Side-chain swaps in a nanobody against the dehydrogenase/reductase astE

The surface that this nanobody covered on the short chain dehydrogenase/reductase astE was part helix and part loop. A helical stretch offered leucines, threonines and a methionine, with glutamates among them, and the neighboring loops added a mix of aromatic, polar and charged side chains.

The target sequence: MTGNEQKFSLQGKVAIVTGAGSGIGRETALCLANAGANVVVAEANETTGKETAAKVSAQTGSRGLFILTDVSRSESVQAMVIATIEAFGRLDIAVNNAALHPDASPIAELHEDHWQKIIGVNLVGVAFCLKWELQQMIQQGGGGSIINISSATINRPQEKMSAYIAAKHGITGLTQTAAVENGRHGIRVNALAPGGVATDLTMATMQELGLTEENEAARSSLFKRFAKPEEIAQSVLWLASDAASYVTGATIAVDSGLSLI

The starting nanobody, a VHH of 118 residues: EVQLVESGGGLVQPGRSLTLSCAASGFFFTDAPMGWYRQAPGKQRELVAAIRDETTHYADSVKGRFTISRDNAKNSIYLQMNSLRPEDTALYYCAAVLNIWFGPTTYWGQGTQVTVSS

All structures and outcomes here were computed rather than measured, with each effect taken from a comparison of scores for predicted interfaces. Numbering runs sequentially along each chain and follows no antibody scheme.

In the starting model, the binder's CDR3 loop reached from target H101 and P102 across to T153, F226 and L258. Residues from CDR1, CDR2 and the framework gathered around target E208 and L209 on the helix, and CDR1 also met target K160.

1. The first mutant carried L98K in CDR3, where the leucine had only grazed target A104. It ranked about level with the starting design, which was kept. The lysine brushed target A104 and K160, and binder I100 gained a backbone hydrogen bond to target T202. Position 98 was probably too peripheral for the new charge to matter.

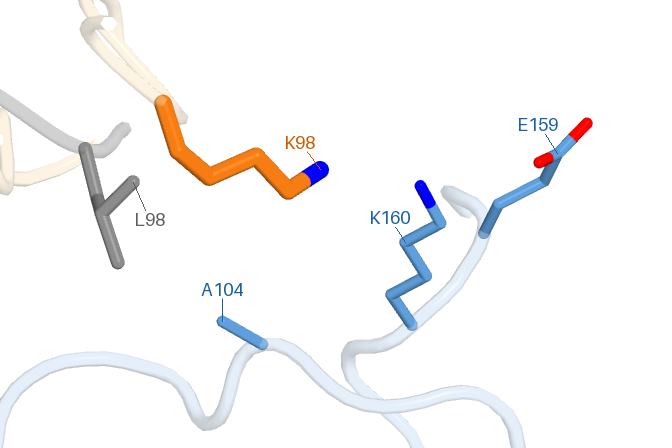
L98K beside target A104, E159 and K160, with the old side chain in gray, the new one in orange and target residues in blue. Dashes in these pictures mark polar contacts in a single prediction; some don't hold up in repeat predictions, and the text doesn't count them.

2. P33E put a glutamate in CDR1, in place of a proline that rested against target L209. The result was a large predicted loss. The mutant could not be placed on the target with confidence, so its contacts were unknown. A longer, charged side chain plausibly fitted poorly in a confined spot next to a leucine.

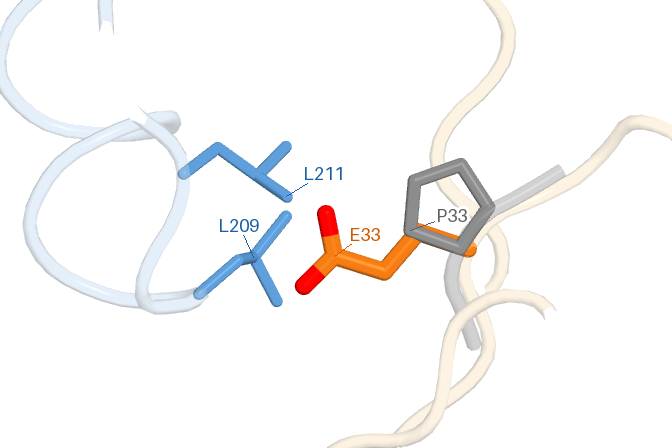
P33E laid onto the earlier design's pose, with target L209 and L211.

3. In CDR2, H57N replaced a histidine that hydrogen-bonded to the backbone of target E208 and leaned on L209. The ranking hardly moved, and the histidine stayed. The asparagine touched target G210 instead, while binder P33 lost contact with target L209. The histidine's hydrogen bond was apparently dispensable.

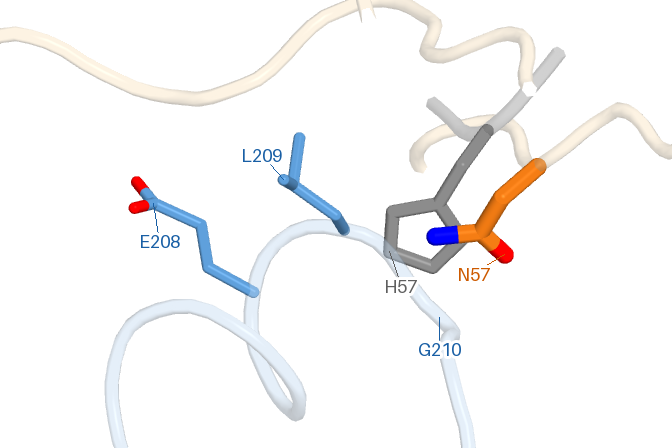
H57N with target E208, L209 and G210.

4. P104K changed a CDR3 proline that lay against target L201, T202 and T205. This mutant ranked far lower than the starting design. No reliable pose emerged, but proline both stiffens a loop and offers a compact nonpolar surface, and a flexible, charged lysine may have removed both advantages.

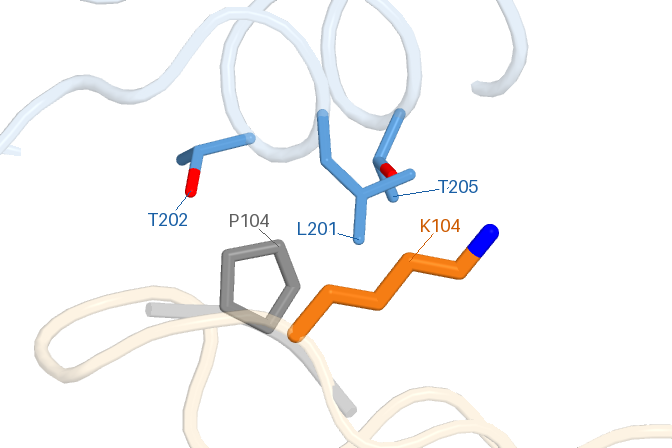
P104K with target L201, T202 and T205.

5. The swap A50F placed an aromatic ring in CDR2, where alanine's methyl group had touched target L209. It was predicted to destabilize the complex and was dropped. The binding pose was uncertain. Phenylalanine is chemically compatible with leucine, so a lack of room seemed the likelier explanation.

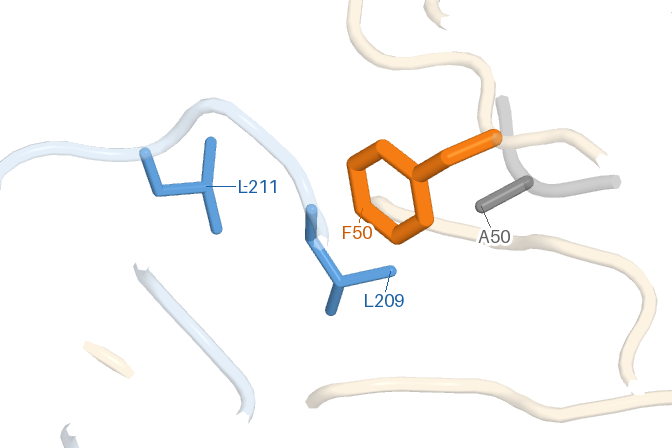
A50F with target L209 and L211.

6. F28T altered a CDR1 phenylalanine that lay against target K160 and shared a backbone-to-backbone hydrogen bond with target A104. The mutant ranked higher and became the best design so far. Threonine formed hydrogen bonds to target E159 and K160, suggesting that a small polar side chain suited this charged loop better than a large hydrophobic ring.

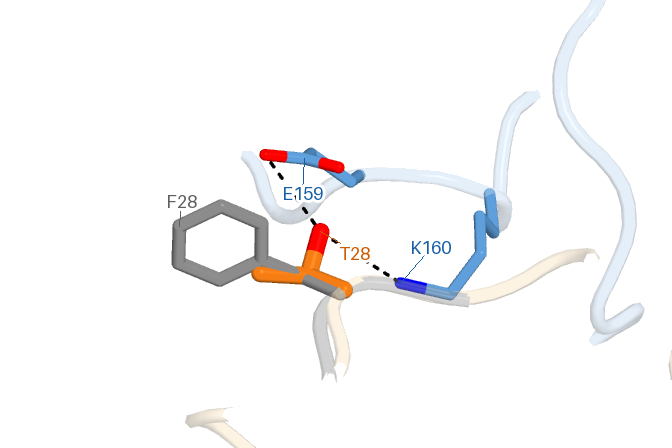
F28T with target E159 and K160, the old binder laid onto the new pose.

7. With T28 in place, P33V exchanged the proline, now touching target L209 and L211, for valine. The two designs were roughly tied by the score, so the swap was not carried forward. Valine met the same leucines, and binder L47 picked up contact with target L209. A compact nonpolar residue seemed able to stand in for proline.

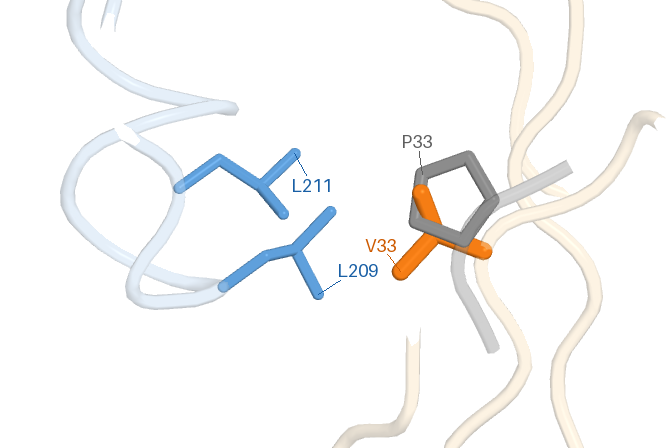
P33V with target L209 and L211.

8. N99D turned an amide into an acid at a CDR3 position that, in the best design so far, only skimmed target P102, D103 and M161. It brought a predicted loss. Aspartate kept those faint contacts, and binder E1 gained one with target H111. The contacts did not settle the cause, though a negative charge near target D103 may have been unfavorable.

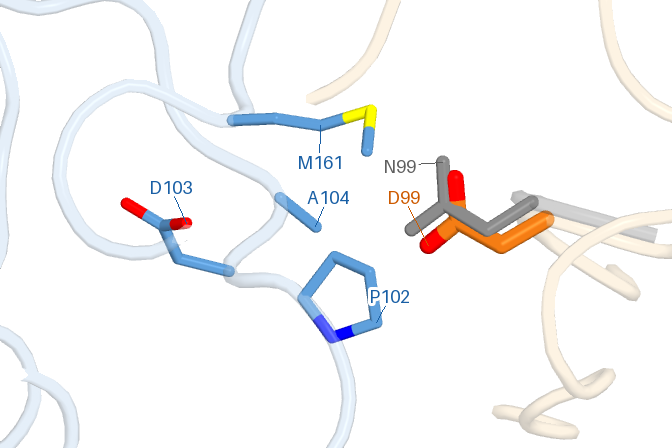
N99D with target P102, D103, A104 and M161.

9. P33L put leucine in place of the proline beside target L209 and L211. By the score it was far inferior to the best design so far, and it yielded no trustworthy pose. Since valine had been tolerated while leucine and glutamate had not, side-chain length probably limited this position, whatever the polarity.

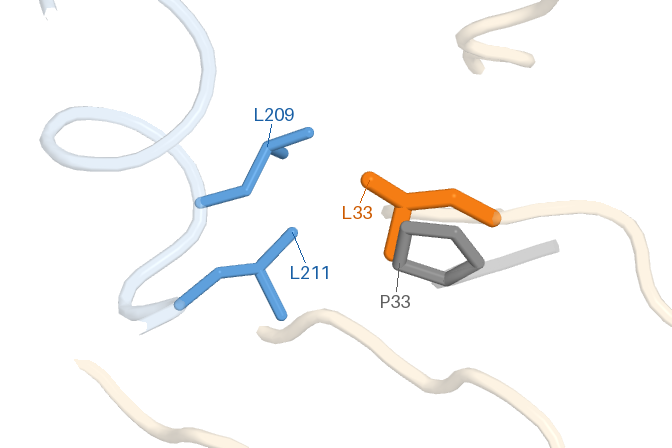
P33L with target L209 and L211.

10. G103Y added a side chain in CDR3, where glycine had made only glancing contact with target H101. The swap was predicted to stabilize the complex and joined T28 in the best design so far. Tyrosine settled against target H101, P102 and L201. Binder N99 gained contact with target M161, binder W101 gained target T153 but lost R219, and binder E1 came near the like-charged target E109. The ring likely filled space that glycine had left empty.

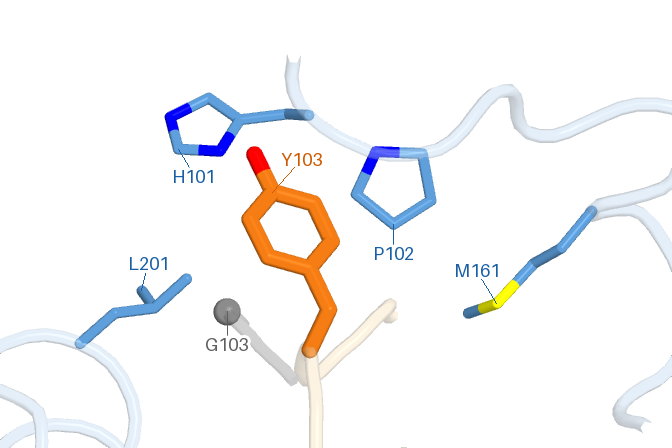
G103Y with target H101, P102, M161 and L201.

11. R52Y replaced a CDR2 arginine that formed a salt bridge with target E216 and lay against L211 and the like-charged R219. A large predicted loss followed, and arginine was retained. The pose shifted, leaving tyrosine touching only target L211. Binder D53 lost its salt bridge to target R219, and binder H57 left target L209. New contacts, from binder L47 to target E208 and from binder W101 to target E216 and R219, apparently could not make up for the missing charge pairs.

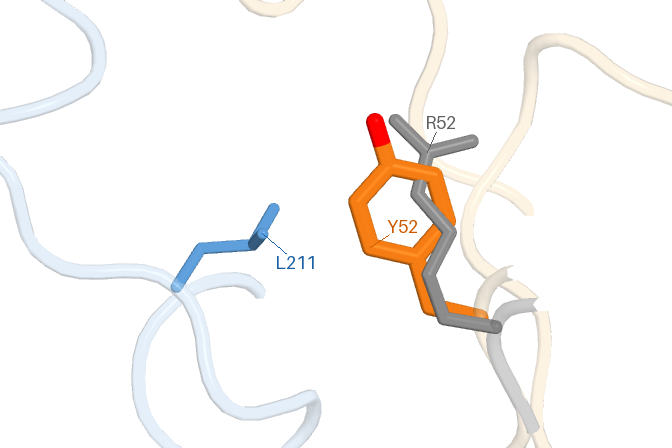
R52Y with target L211, the old binder laid onto the new pose.

12. W101M exchanged a CDR3 tryptophan that nestled among target A152, T153, Q158, G195, S220, F226 and L258 and hydrogen-bonded to Q158. The ranking was essentially unchanged, and tryptophan stayed. Methionine reached target G196, S220, F226 and L258. Nearby, binder F102 traded target P102 and M161 for Q158, and binder N99 also lost M161. A flexible hydrophobic chain may have covered enough of this pocket to substitute for the ring.

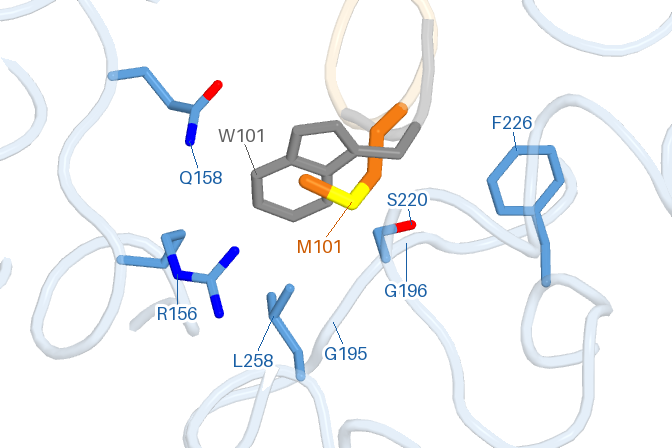
W101M with target R156, Q158, G195, G196, S220, F226 and L258.

13. Next along CDR3, F102L replaced a phenylalanine in contact with target P102, T153, M161 and Y164. The mutant was superior by the score, and L102 was carried forward with T28 and Y103. Leucine's only clear partner was target M161, so the contacts did not explain the gain.

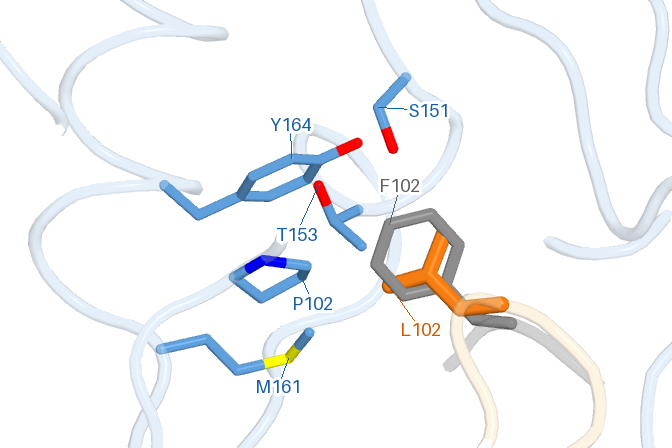
F102L with target P102, S151, T153, M161 and Y164.

14. L102Y then swapped that leucine, resting on target M161, for tyrosine. There was no clear predicted gain or loss, so leucine remained. Tyrosine hydrogen-bonded to target S151 and Y164 and lay against T153, M161 and Y164. Binder I100 gained target T205 but lost its backbone hydrogen bond to T202, and binder W101 lost target G195. The hydroxyl's bonds may have offset some cost of holding a ring here.

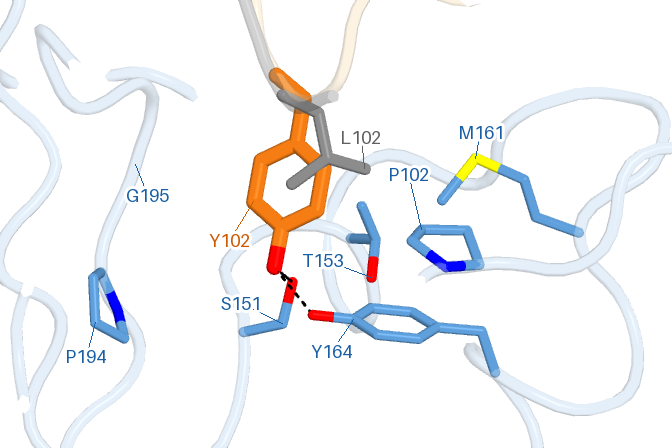
L102Y with target residues including S151, T153, M161 and Y164.

15. P33V was made again, now alongside T28, L102 and Y103, with the proline still against target L209 and L211. This time it gave a predicted gain and became the best design so far. Valine kept both leucines as partners, binder I100 gained contact with target T205, and binder D31 came near the like-charged target E159. The local contacts did not account for the difference from mutant 7, but the altered CDR3 may have let valine seat the binder more favorably.

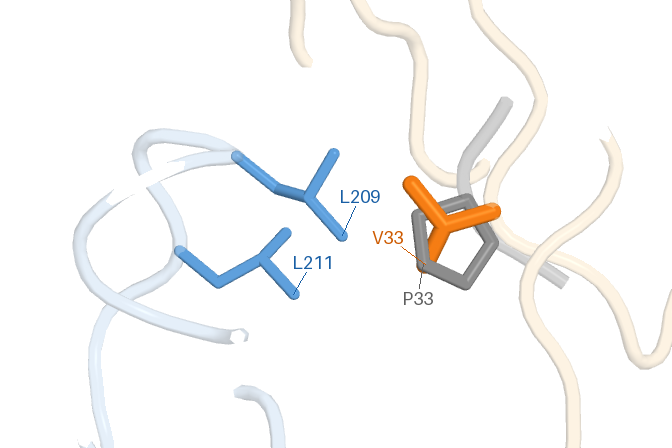
P33V beside target L209 and L211.

16. R52Y was repeated on the design carrying V33, where arginine still paired with target E216 and touched L211 and R219. The mutant ranked far lower and was set aside. Tyrosine contacted target E216 and R219 and hydrogen-bonded to R219, while binder L102 lost contact with target T153. Both tyrosine mutants lacked the salt bridge to E216, which pointed to arginine's charge as the likely missing ingredient.

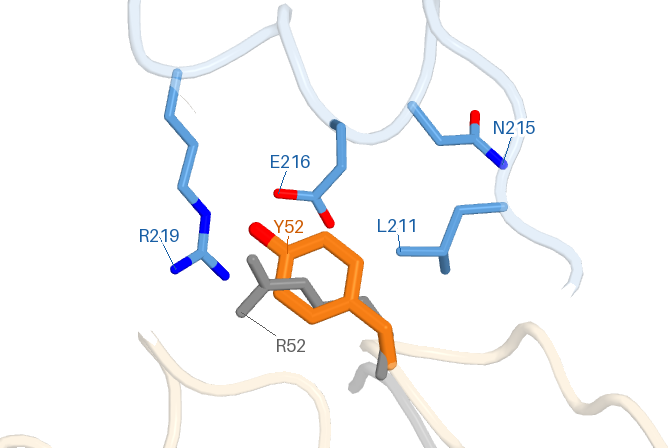
R52Y with target L211, N215, E216 and R219.

The best design overall was mutant 15, which combined F28T, P33V, F102L and G103Y. It ranked far higher than the starting design, and its interface was predicted with confidence.

Its sequence: EVQLVESGGGLVQPGRSLTLSCAASGFTFTDAVMGWYRQAPGKQRELVAAIRDETTHYADSVKGRFTISRDNAKNSIYLQMNSLRPEDTALYYCAAVLNIWLYPTTYWGQGTQVTVSS

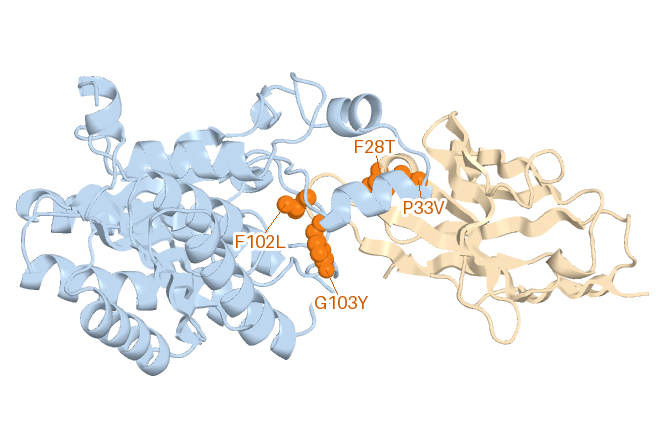
The whole final complex, with the target in pale blue, the binder in pale orange and the side chains that differ from the start as orange spheres.

Against this target, the predictions favored a largely hydrophobic CDR3. Binder P104 sat on the helix at target L201, T202 and T205, and a tyrosine at binder 103 spanned the gap from that helix to target H101 and P102. Binder position 101 accepted tryptophan or methionine against target F226 and L258. At binder 102, beside target M161, leucine outranked phenylalanine, and tyrosine did about as well as leucine.

Around target L209, the models preferred small nonpolar side chains, with valine or proline at binder 33 and alanine at 50. The charged patches favored polar partners: threonine at binder 28 next to target E159, and arginine at binder 52 opposite target E216. The binder swaps to avoid, by these predictions, were longer side chains at 33, a bulky ring at 50, tyrosine at 52, an acid at 99 and lysine in place of the proline at 104.